A binding site made of loops poses a chemical problem: backbone groups, charged side chains and small hydrophobic patches lie side by side, and a partner must repay each polar group for the water it displaces. The target here, a bacterial FHA domain-containing protein, presents such a surface to a helical minibinder of 66 residues.

Target sequence: MRCTSCGSENGSNAKFCSQCGTPLNFESTATMQLDVSDTSDRLLRPIDAATVDALPSGNGMLVVQRGPGAGQRFLLDEDLVTVGRHPESNIFLDDVTVSRRHAEFRRTEDTFAVSDAGSLNGTYVNRDRIDRVLLKDGDEVQIGKFKLVFYSGHGDQ

Starting binder sequence: RHMTEDQIQDVIDQIRYAMREFEEYGYFPDREIPRNIRNFLRRHGYPEEGFFSEEYFRYLERLIRQ

Structure prediction before any mutation:
Amino acid sequence: MRCTSCGSENGSNAKFCSQCGTPLNFESTATMQLDVSDTSDRLLRPIDAATVDALPSGNGMLVVQRGPGAGQRFLLDEDLVTVGRHPESNIFLDDVTVSRRHAEFRRTEDTFAVSDAGSLNGTYVNRDRIDRVLLKDGDEVQIGKFKLVFYSGHGDQ
Amino acid sequence: RHMTEDQIQDVIDQIRYAMREFEEYGYFPDREIPRNIRNFLRRHGYPEEGFFSEEYFRYLERLIRQ
């Protein structure tokens, strides 16, 4: 079964794309119900609809899609947001697969650029290892075992 | 040397994590050091080994304590 979001091939019984985390909605019915058997707890209700709609332009949000703390949210409301296992990280990801100084999100124009900070395991955006890239709404960022989805603010006027 | 203390400690932590399988199951397999660790060490100019050894692990620890 091929993922419609990233084009990766997956097993015929896969509920989520192994590369991007997109639900594999094979059925075209109008039902909202996804029969997911993964361990992610559906803490991802339309959880970010109101919060994302309220995000000012120039702010962002990261939502943990996979990994410890799935459903957790991190607001990007400063010019520089650090990610790592160091206790002083702005986003503290307490897992051995995350370097102490793993990545940084820096406000750039009306979005954020993510940069790898010399991490052991690398930083990935949409499955590509990156040094630095500008993020787009819906981009998937992988930091260690954590797969996060970036949402950009688009405030009104 | 180009690695920071934090980067060296990250390598040590990853190696220690891999060795926990040894502590749990009573053997540390003669397996290759994970590719990401070897690549990281090579990129930063440190000697790399193909397999875990206690001697190599302690060598890395001494580098941090300097």

All structures and changes in binding described here are computed predictions, not measurements. Each trial makes one substitution in the template, the best design up to that point, and is judged against it.

## Trial 1: Serine at position 7

The Q7S substitution is predicted to reduce affinity for the target. It replaces a long amide side chain in the binder's first helix with a short hydroxyl one. Neither the starting design nor the variant can be placed reliably on the target, so no particular contact can be blamed.

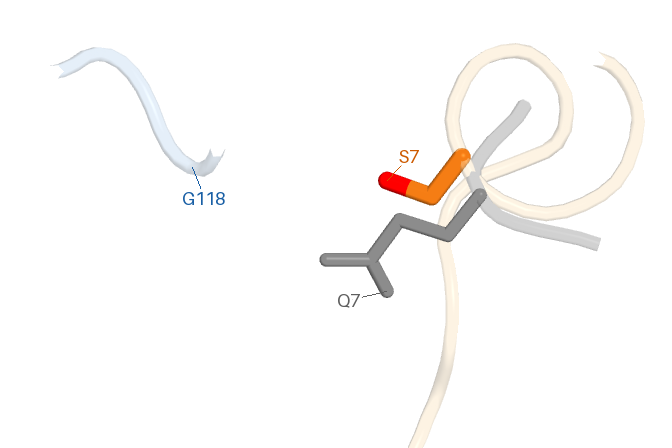
Q7S near target Gly118, with the old side chain in gray, the new one in orange and the target in blue. Dashes in these pictures mark polar contacts in a single prediction; the text follows the consensus of the predictions, so the two can differ.

## Trial 2: Isoleucine at position 10

In the D10I variant, modelled recognition of the target is poorer than in the template. The first helix gives up a carboxylate for a branched hydrocarbon. With the binding geometry still uncertain, the effects of lost charge and added bulk cannot be separated.

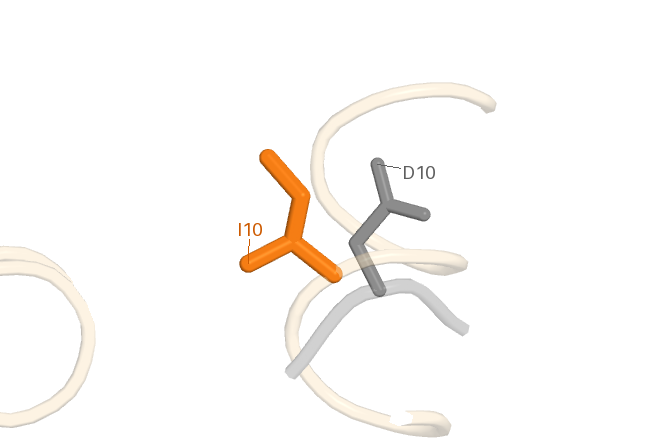
D10I, with no target residue close enough to be drawn.

## Trial 3: Arginine at position 14

Computed affinity following Q14R turns out lower. A neutral amide in the first helix becomes a longer, positively charged side chain. That may be unwelcome among the target's basic residues, but no dependable model of the complex supports the idea.

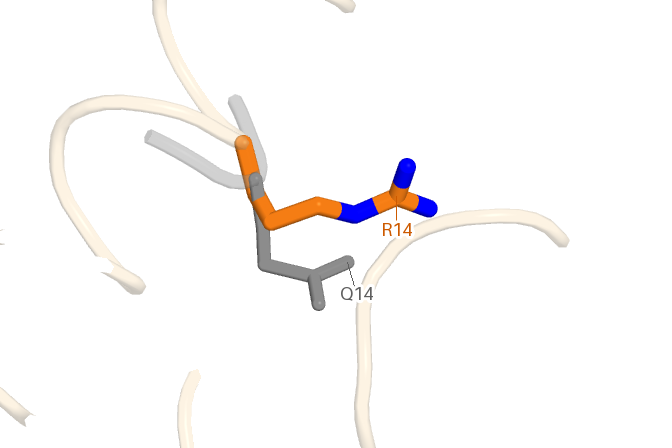
Q14R, shown with the two binders superimposed.

## Trial 4: Serine at position 10

Engineered into the template, D10S loosens predicted binding. Serine is small and polar where isoleucine is bulky and hydrophobic, yet both fall short of aspartate. This suggests that the binder's carboxylate matters, although there are no trustworthy contacts to show why.

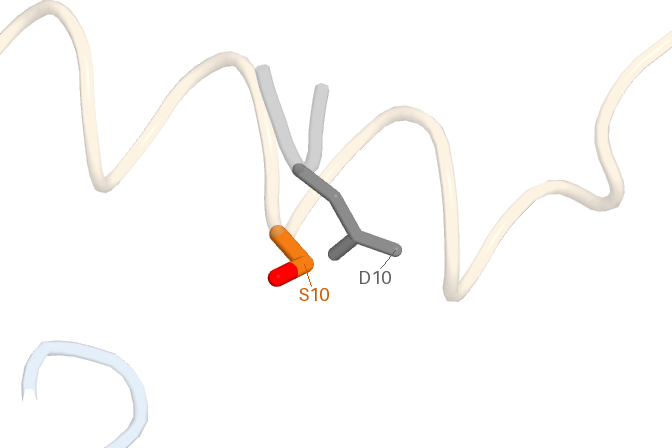
D10S, with the old binder laid onto the new one.

## Trial 5: Aspartate at position 9

The Q9D substitution reduces the expected affinity for the target. Adding negative charge to the first helix is therefore no guarantee of a gain. Aspartate favors helices less than glutamine does, a possible cause that the uncertain docking leaves open.

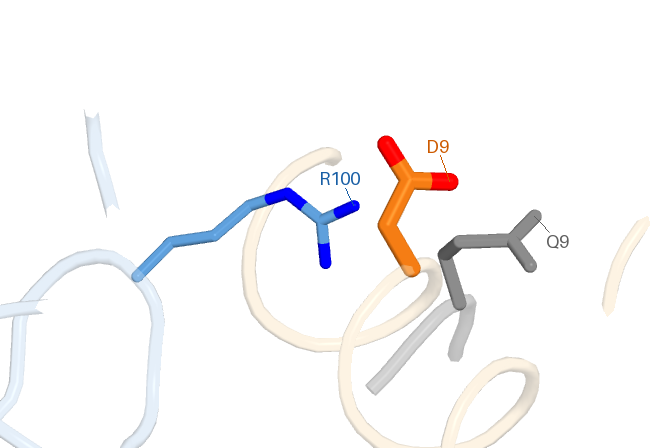
Q9D beside target Arg100.

## Trial 6: Threonine at position 13

The D13T variant is predicted to recognize the target less well than the template. Threonine removes a negative charge from the first helix and branches close to the backbone. Either change could be costly, and neither design settles clearly enough on the target to tell which.

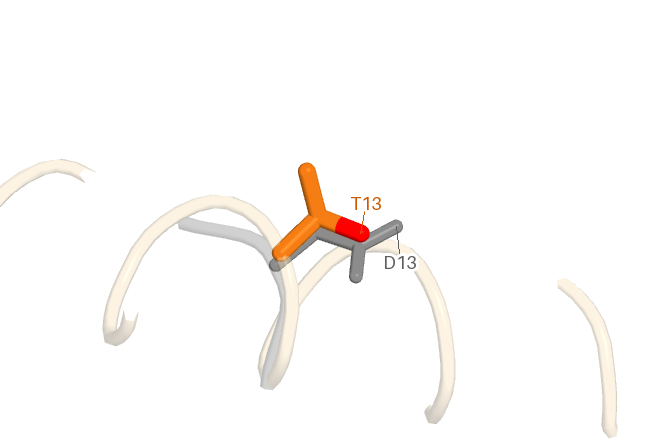
D13T in an overlay of the old and new binders.

## Trial 7: Alanine at position 6

Following D6A, modelled affinity turns out lower. Alanine generally suits a helix, but an aspartate near the amino end can interact favorably with the helix dipole as well as with a basic partner. The placement of the binder is too doubtful to identify a lost contact.

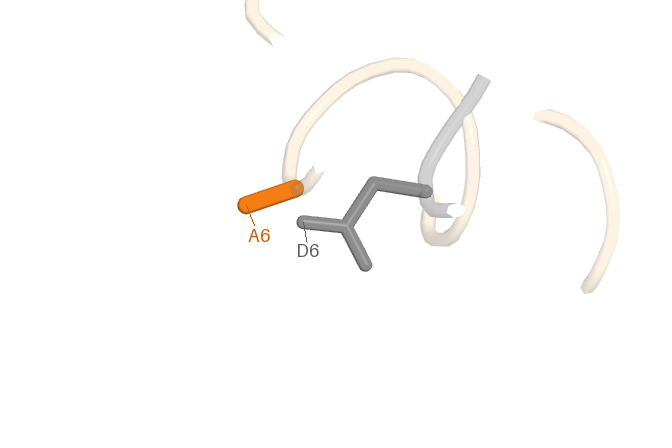
D6A, with no target residue near enough to appear.

## Trial 8: Methionine at position 6

Introduced into the template, D6M is predicted to loosen binding, again without a well-defined complex. Since a short and a long nonpolar side chain both do worse, loss of the acid is a likelier cause than size. The starting design remains the template.

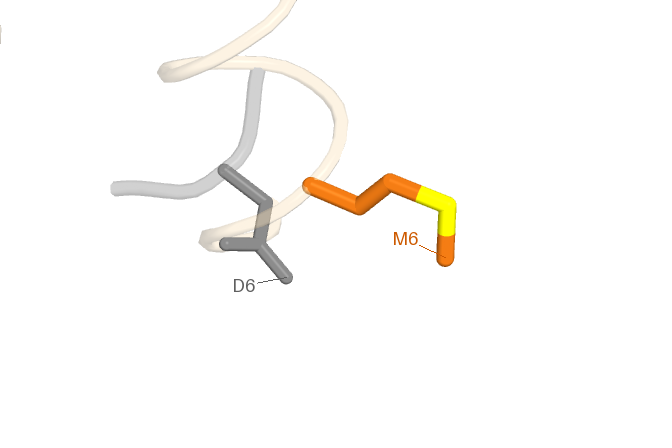
D6M, shown on the superimposed binders.

## Trial 9: Proline at position 31

The R31P substitution greatly enhances predicted affinity, and the variant becomes the template. The binder now takes up a well-defined position on the target, although its Pro31 makes no persistent contact there.

The benefit is presumably indirect. Position 31 begins the second helix, where proline can restrict the backbone without breaking a helical hydrogen bond, and so may organize the binding surface in advance. Removing a positive charge may also help against a site that carries several of its own.

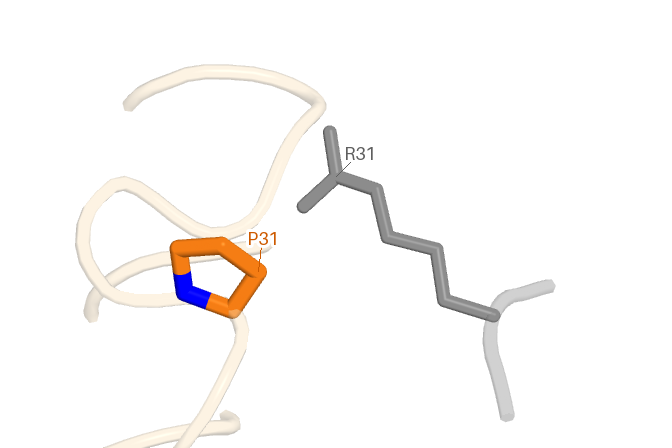
R31P, with no target residue close enough to be drawn.

## Trial 10: Isoleucine at position 40

In the F40I variant, predicted recognition is far poorer than in the template. Binder Phe40, in the second helix, rests against target Ser119 and Leu120, whereas with isoleucine the complex is no longer reliably defined. Hydrophobicity alone seems insufficient: the broad, flat ring probably covers this loop in a way that a shorter, branched side chain cannot.

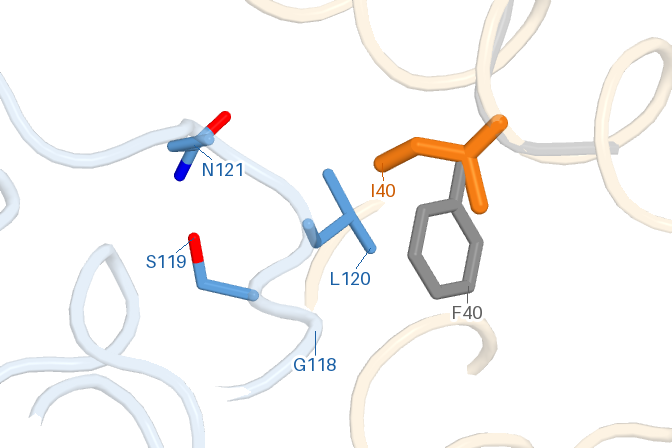
F40I beside target Gly118, Ser119, Leu120 and Asn121.

## Trial 11: Glutamine at position 43

Computed affinity following R43Q is essentially unchanged. Binder Arg43, in the second helix, lies near target Arg129, a potentially repulsive pairing. Glutamine removes the like charge but finds no lasting partner. The repulsion may be weak because both arginines are flexible and can be screened by water.

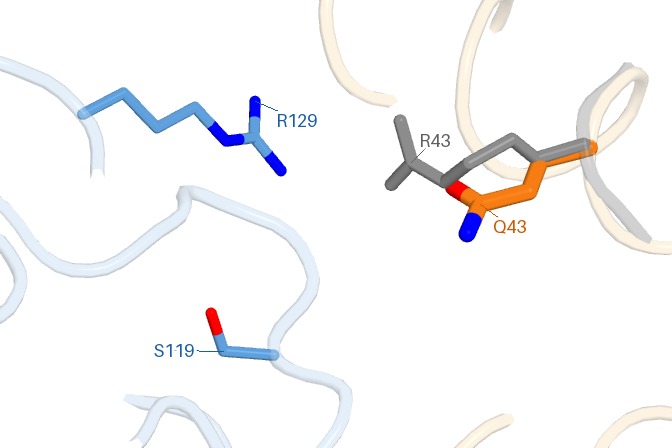
R43Q with target Ser119 and Arg129.

## Trial 12: Glutamate at position 43

Engineered into the template, R43E roughly preserves predicted binding. Reversing the charge could in principle create a salt bridge to target Arg129, but the binder shifts and its Glu43 forms no stable contact. Positive, neutral and negative side chains thus fare alike here, and the template keeps Arg43.

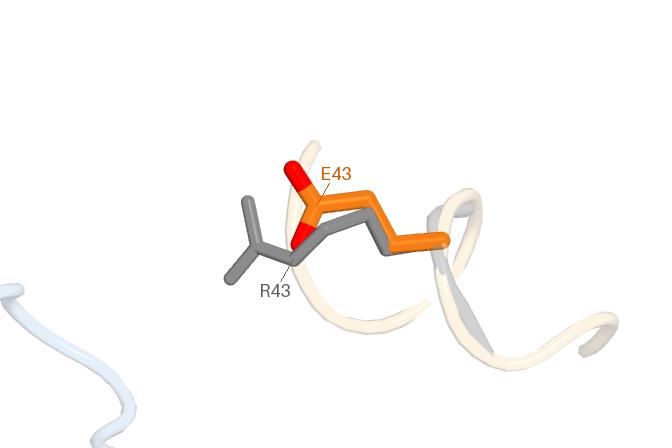
R43E, with the old binder overlaid on the new pose.

## Trial 13: Asparagine at position 14

The Q14N substitution enhances modelled affinity and is carried forward. Binder Gln14 hydrogen-bonds to the backbone of target Val96 and lies against target Leu120. Asparagine, one methylene shorter, keeps both interactions and adds a hydrogen bond to target Asn121.

The binder also moves, bringing its Ile37 against target Leu120. The shorter amide appears to allow a closer fit between two target loops, a reading consistent with the poorer result for the long arginine in the starting design.

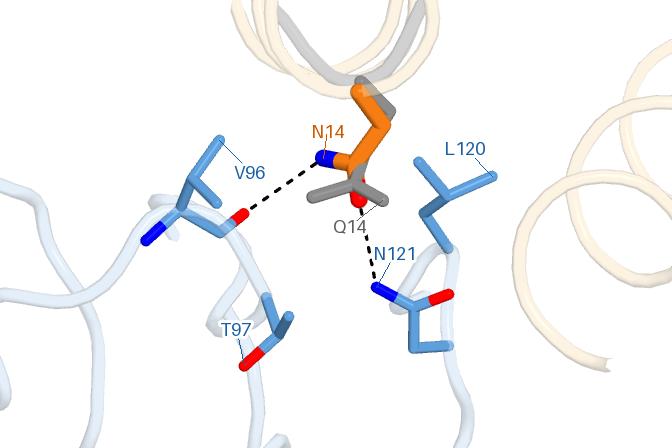
Q14N among target Val96, Thr97, Leu120 and Asn121.

## Trial 14: Phenylalanine at position 17

In the Y17F variant, predicted recognition is about equal to that of the template. Binder Tyr17, in the first helix, touches target Val96 and hydrogen-bonds to target Lys145. Phenylalanine keeps the first contact in a shifted pose and loses the second. The hydrogen bond seems to be worth little, perhaps because water serves the lysine equally well. The template retains tyrosine.

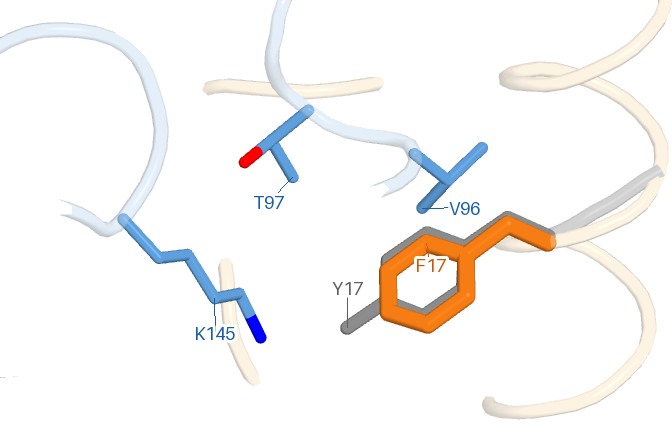
Y17F with target Val96, Thr97 and Lys145.

## Trial 15: Valine at position 57

Predicted affinity following F57V turns out higher, and the substitution joins R31P/Q14N in the template. Neither side chain at this third-helix position engages the target consistently, so direct contacts do not explain the gain. The pose does change, and the smaller residue may let the binder's helices settle into a more favorable arrangement.

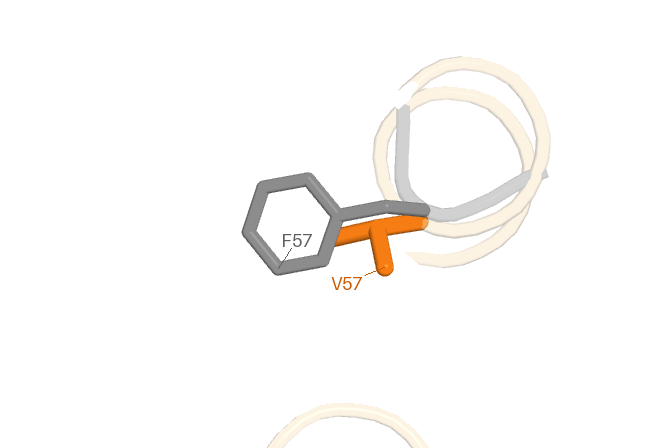
F57V, with no target residue within drawing distance.

## Trial 16: Isoleucine at position 10 in a different template

Placed in the R31P/Q14N/F57V template, D10I sharply loosens modelled binding. This time the contacts can be read. Binder Asp10 forms salt bridges with target Arg85 and Arg100, hydrogen-bonds to the backbone of that same Arg100, and fits against target Ser99 and Arg100. Isoleucine touches target Ser99 and Leu120 but can replace none of the polar interactions.

The disturbance spreads as the binder shifts. Its Gln7 loses a hydrogen bond to the backbone of target Gly118, its Gln9 leaves target Arg100, and its Asp13 loses a salt bridge to that arginine. A new salt bridge from binder Asp6 to target Arg100 and a hydrogen bond from binder Asn36 to target Arg129 do not compensate. Together with the earlier serine result, this suggests that the carboxylate anchors the first helix.

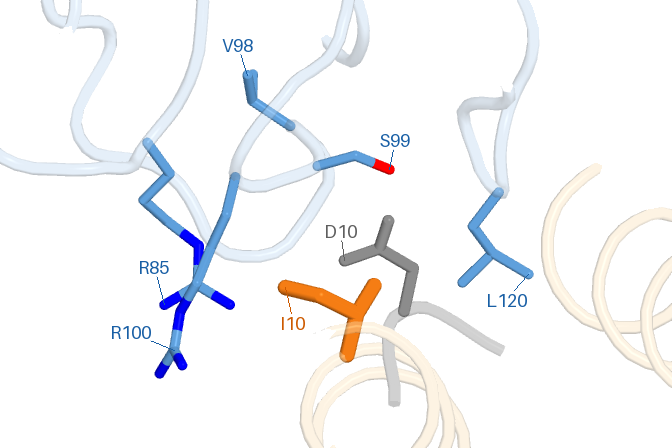
D10I among target Arg85, Val98, Ser99, Arg100 and Leu120.

## Trial 17: Methionine at position 22

The F22M substitution is approximately neutral with respect to predicted affinity. Binder Phe22, late in the first helix, lies against target Phe16 and Gly21. The flexible methionine holds no regular contact as the pose adjusts, implying that this aromatic packing contributes little overall. The template is unchanged.

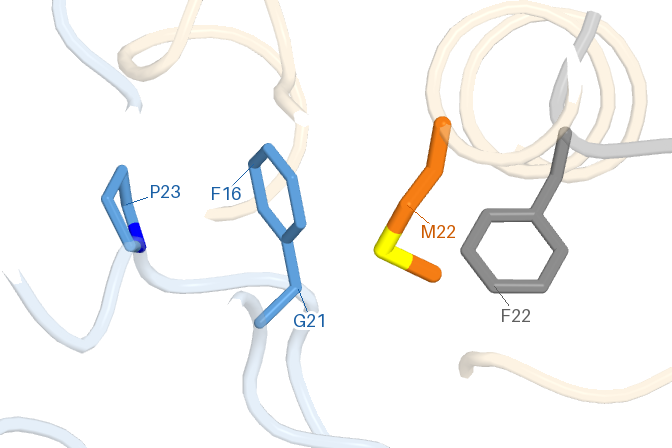
F22M near target Phe16, Gly21 and Pro23.

## Trial 18: Valine at position 22

In the F22V variant, computed recognition is on a par with the template's. Valine also gives up the contacts of the ring, and the accompanying shift breaks a salt bridge between binder Asp30 and target Lys145. Both interactions appear dispensable, or else the new pose offsets their loss. With nothing gained, the template keeps Phe22.

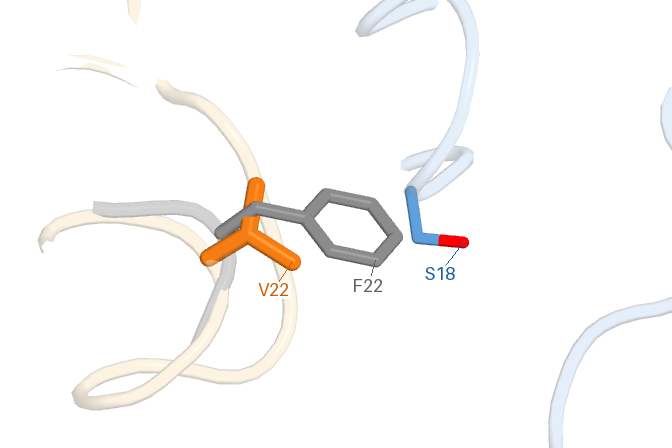
F22V near target Ser18.

## Trial 19: Aspartate at position 38

Expected affinity following R38D turns out much the same. Binder Arg38, in the second helix, leans on target Cys6, while the shorter aspartate has no consistent partner in the shifted complex. Tolerance of both shortening and charge reversal suggests a peripheral contact, and the substitution is not carried forward.

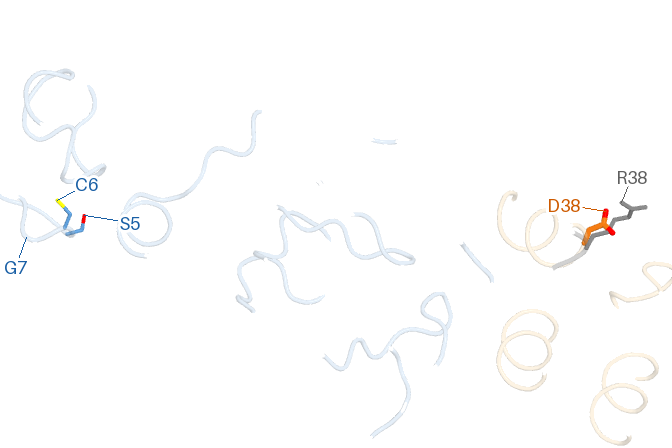
R38D with target Ser5, Cys6 and Gly7.

## What the target asks of a binder

The best design overall is R31P/Q14N/F57V, which has a confidently modelled interface and is predicted to bind far better than the starting design.

Final binder sequence: RHMTEDQIQDVIDNIRYAMREFEEYGYFPDPEIPRNIRNFLRRHGYPEEGFFSEEYVRYLERLIRQ

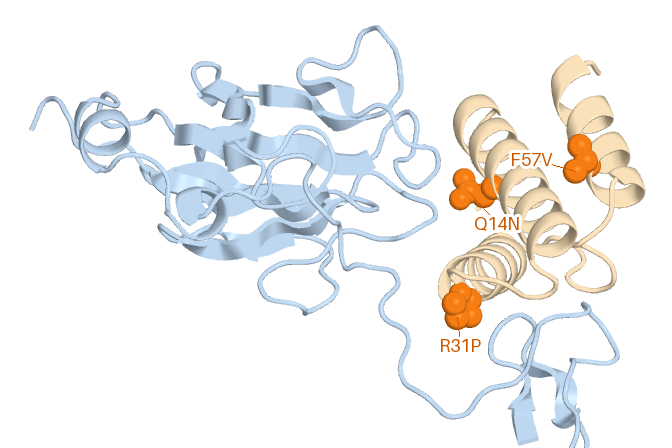
The final complex, with the target in pale blue, the binder in pale orange and the side chains of R31P/Q14N/F57V as orange spheres.

The predictions favor an acidic face on the binder's first helix, set against the target's arginines. Binder Asp10 is central, pairing with target Arg85 and Arg100. In the final complex, binder Asp13 engages the same pair and binder Asp6 reaches target Arg101. Binder Gln7 and Gln9, which meet target Gly118 and Arg100 respectively, also outperform the replacements tried. The evidence is strongest for position 10, since the other four are tested only in a design whose placement is uncertain.

Around the target loop from Ser119 to Asn121, the models favor a close fit of shape: an aromatic ring at binder position 40, and a short amide at position 14 that hydrogen-bonds to both target Asn121 and the backbone of target Val96. Without direct contact, proline at binder position 31 and valine at 57 also help, probably by shaping the scaffold.

The changes most clearly disfavored are removing the carboxylate at binder position 10 and trading the ring at 40 for a branched aliphatic side chain. Binder positions 17, 22, 38 and 43 tolerate the substitutions tried, even when a contact disappears. Predicted recognition thus appears to rest chiefly on acids that meet the arginine cluster, a snug fit around target Leu120, and a scaffold that presents the two together.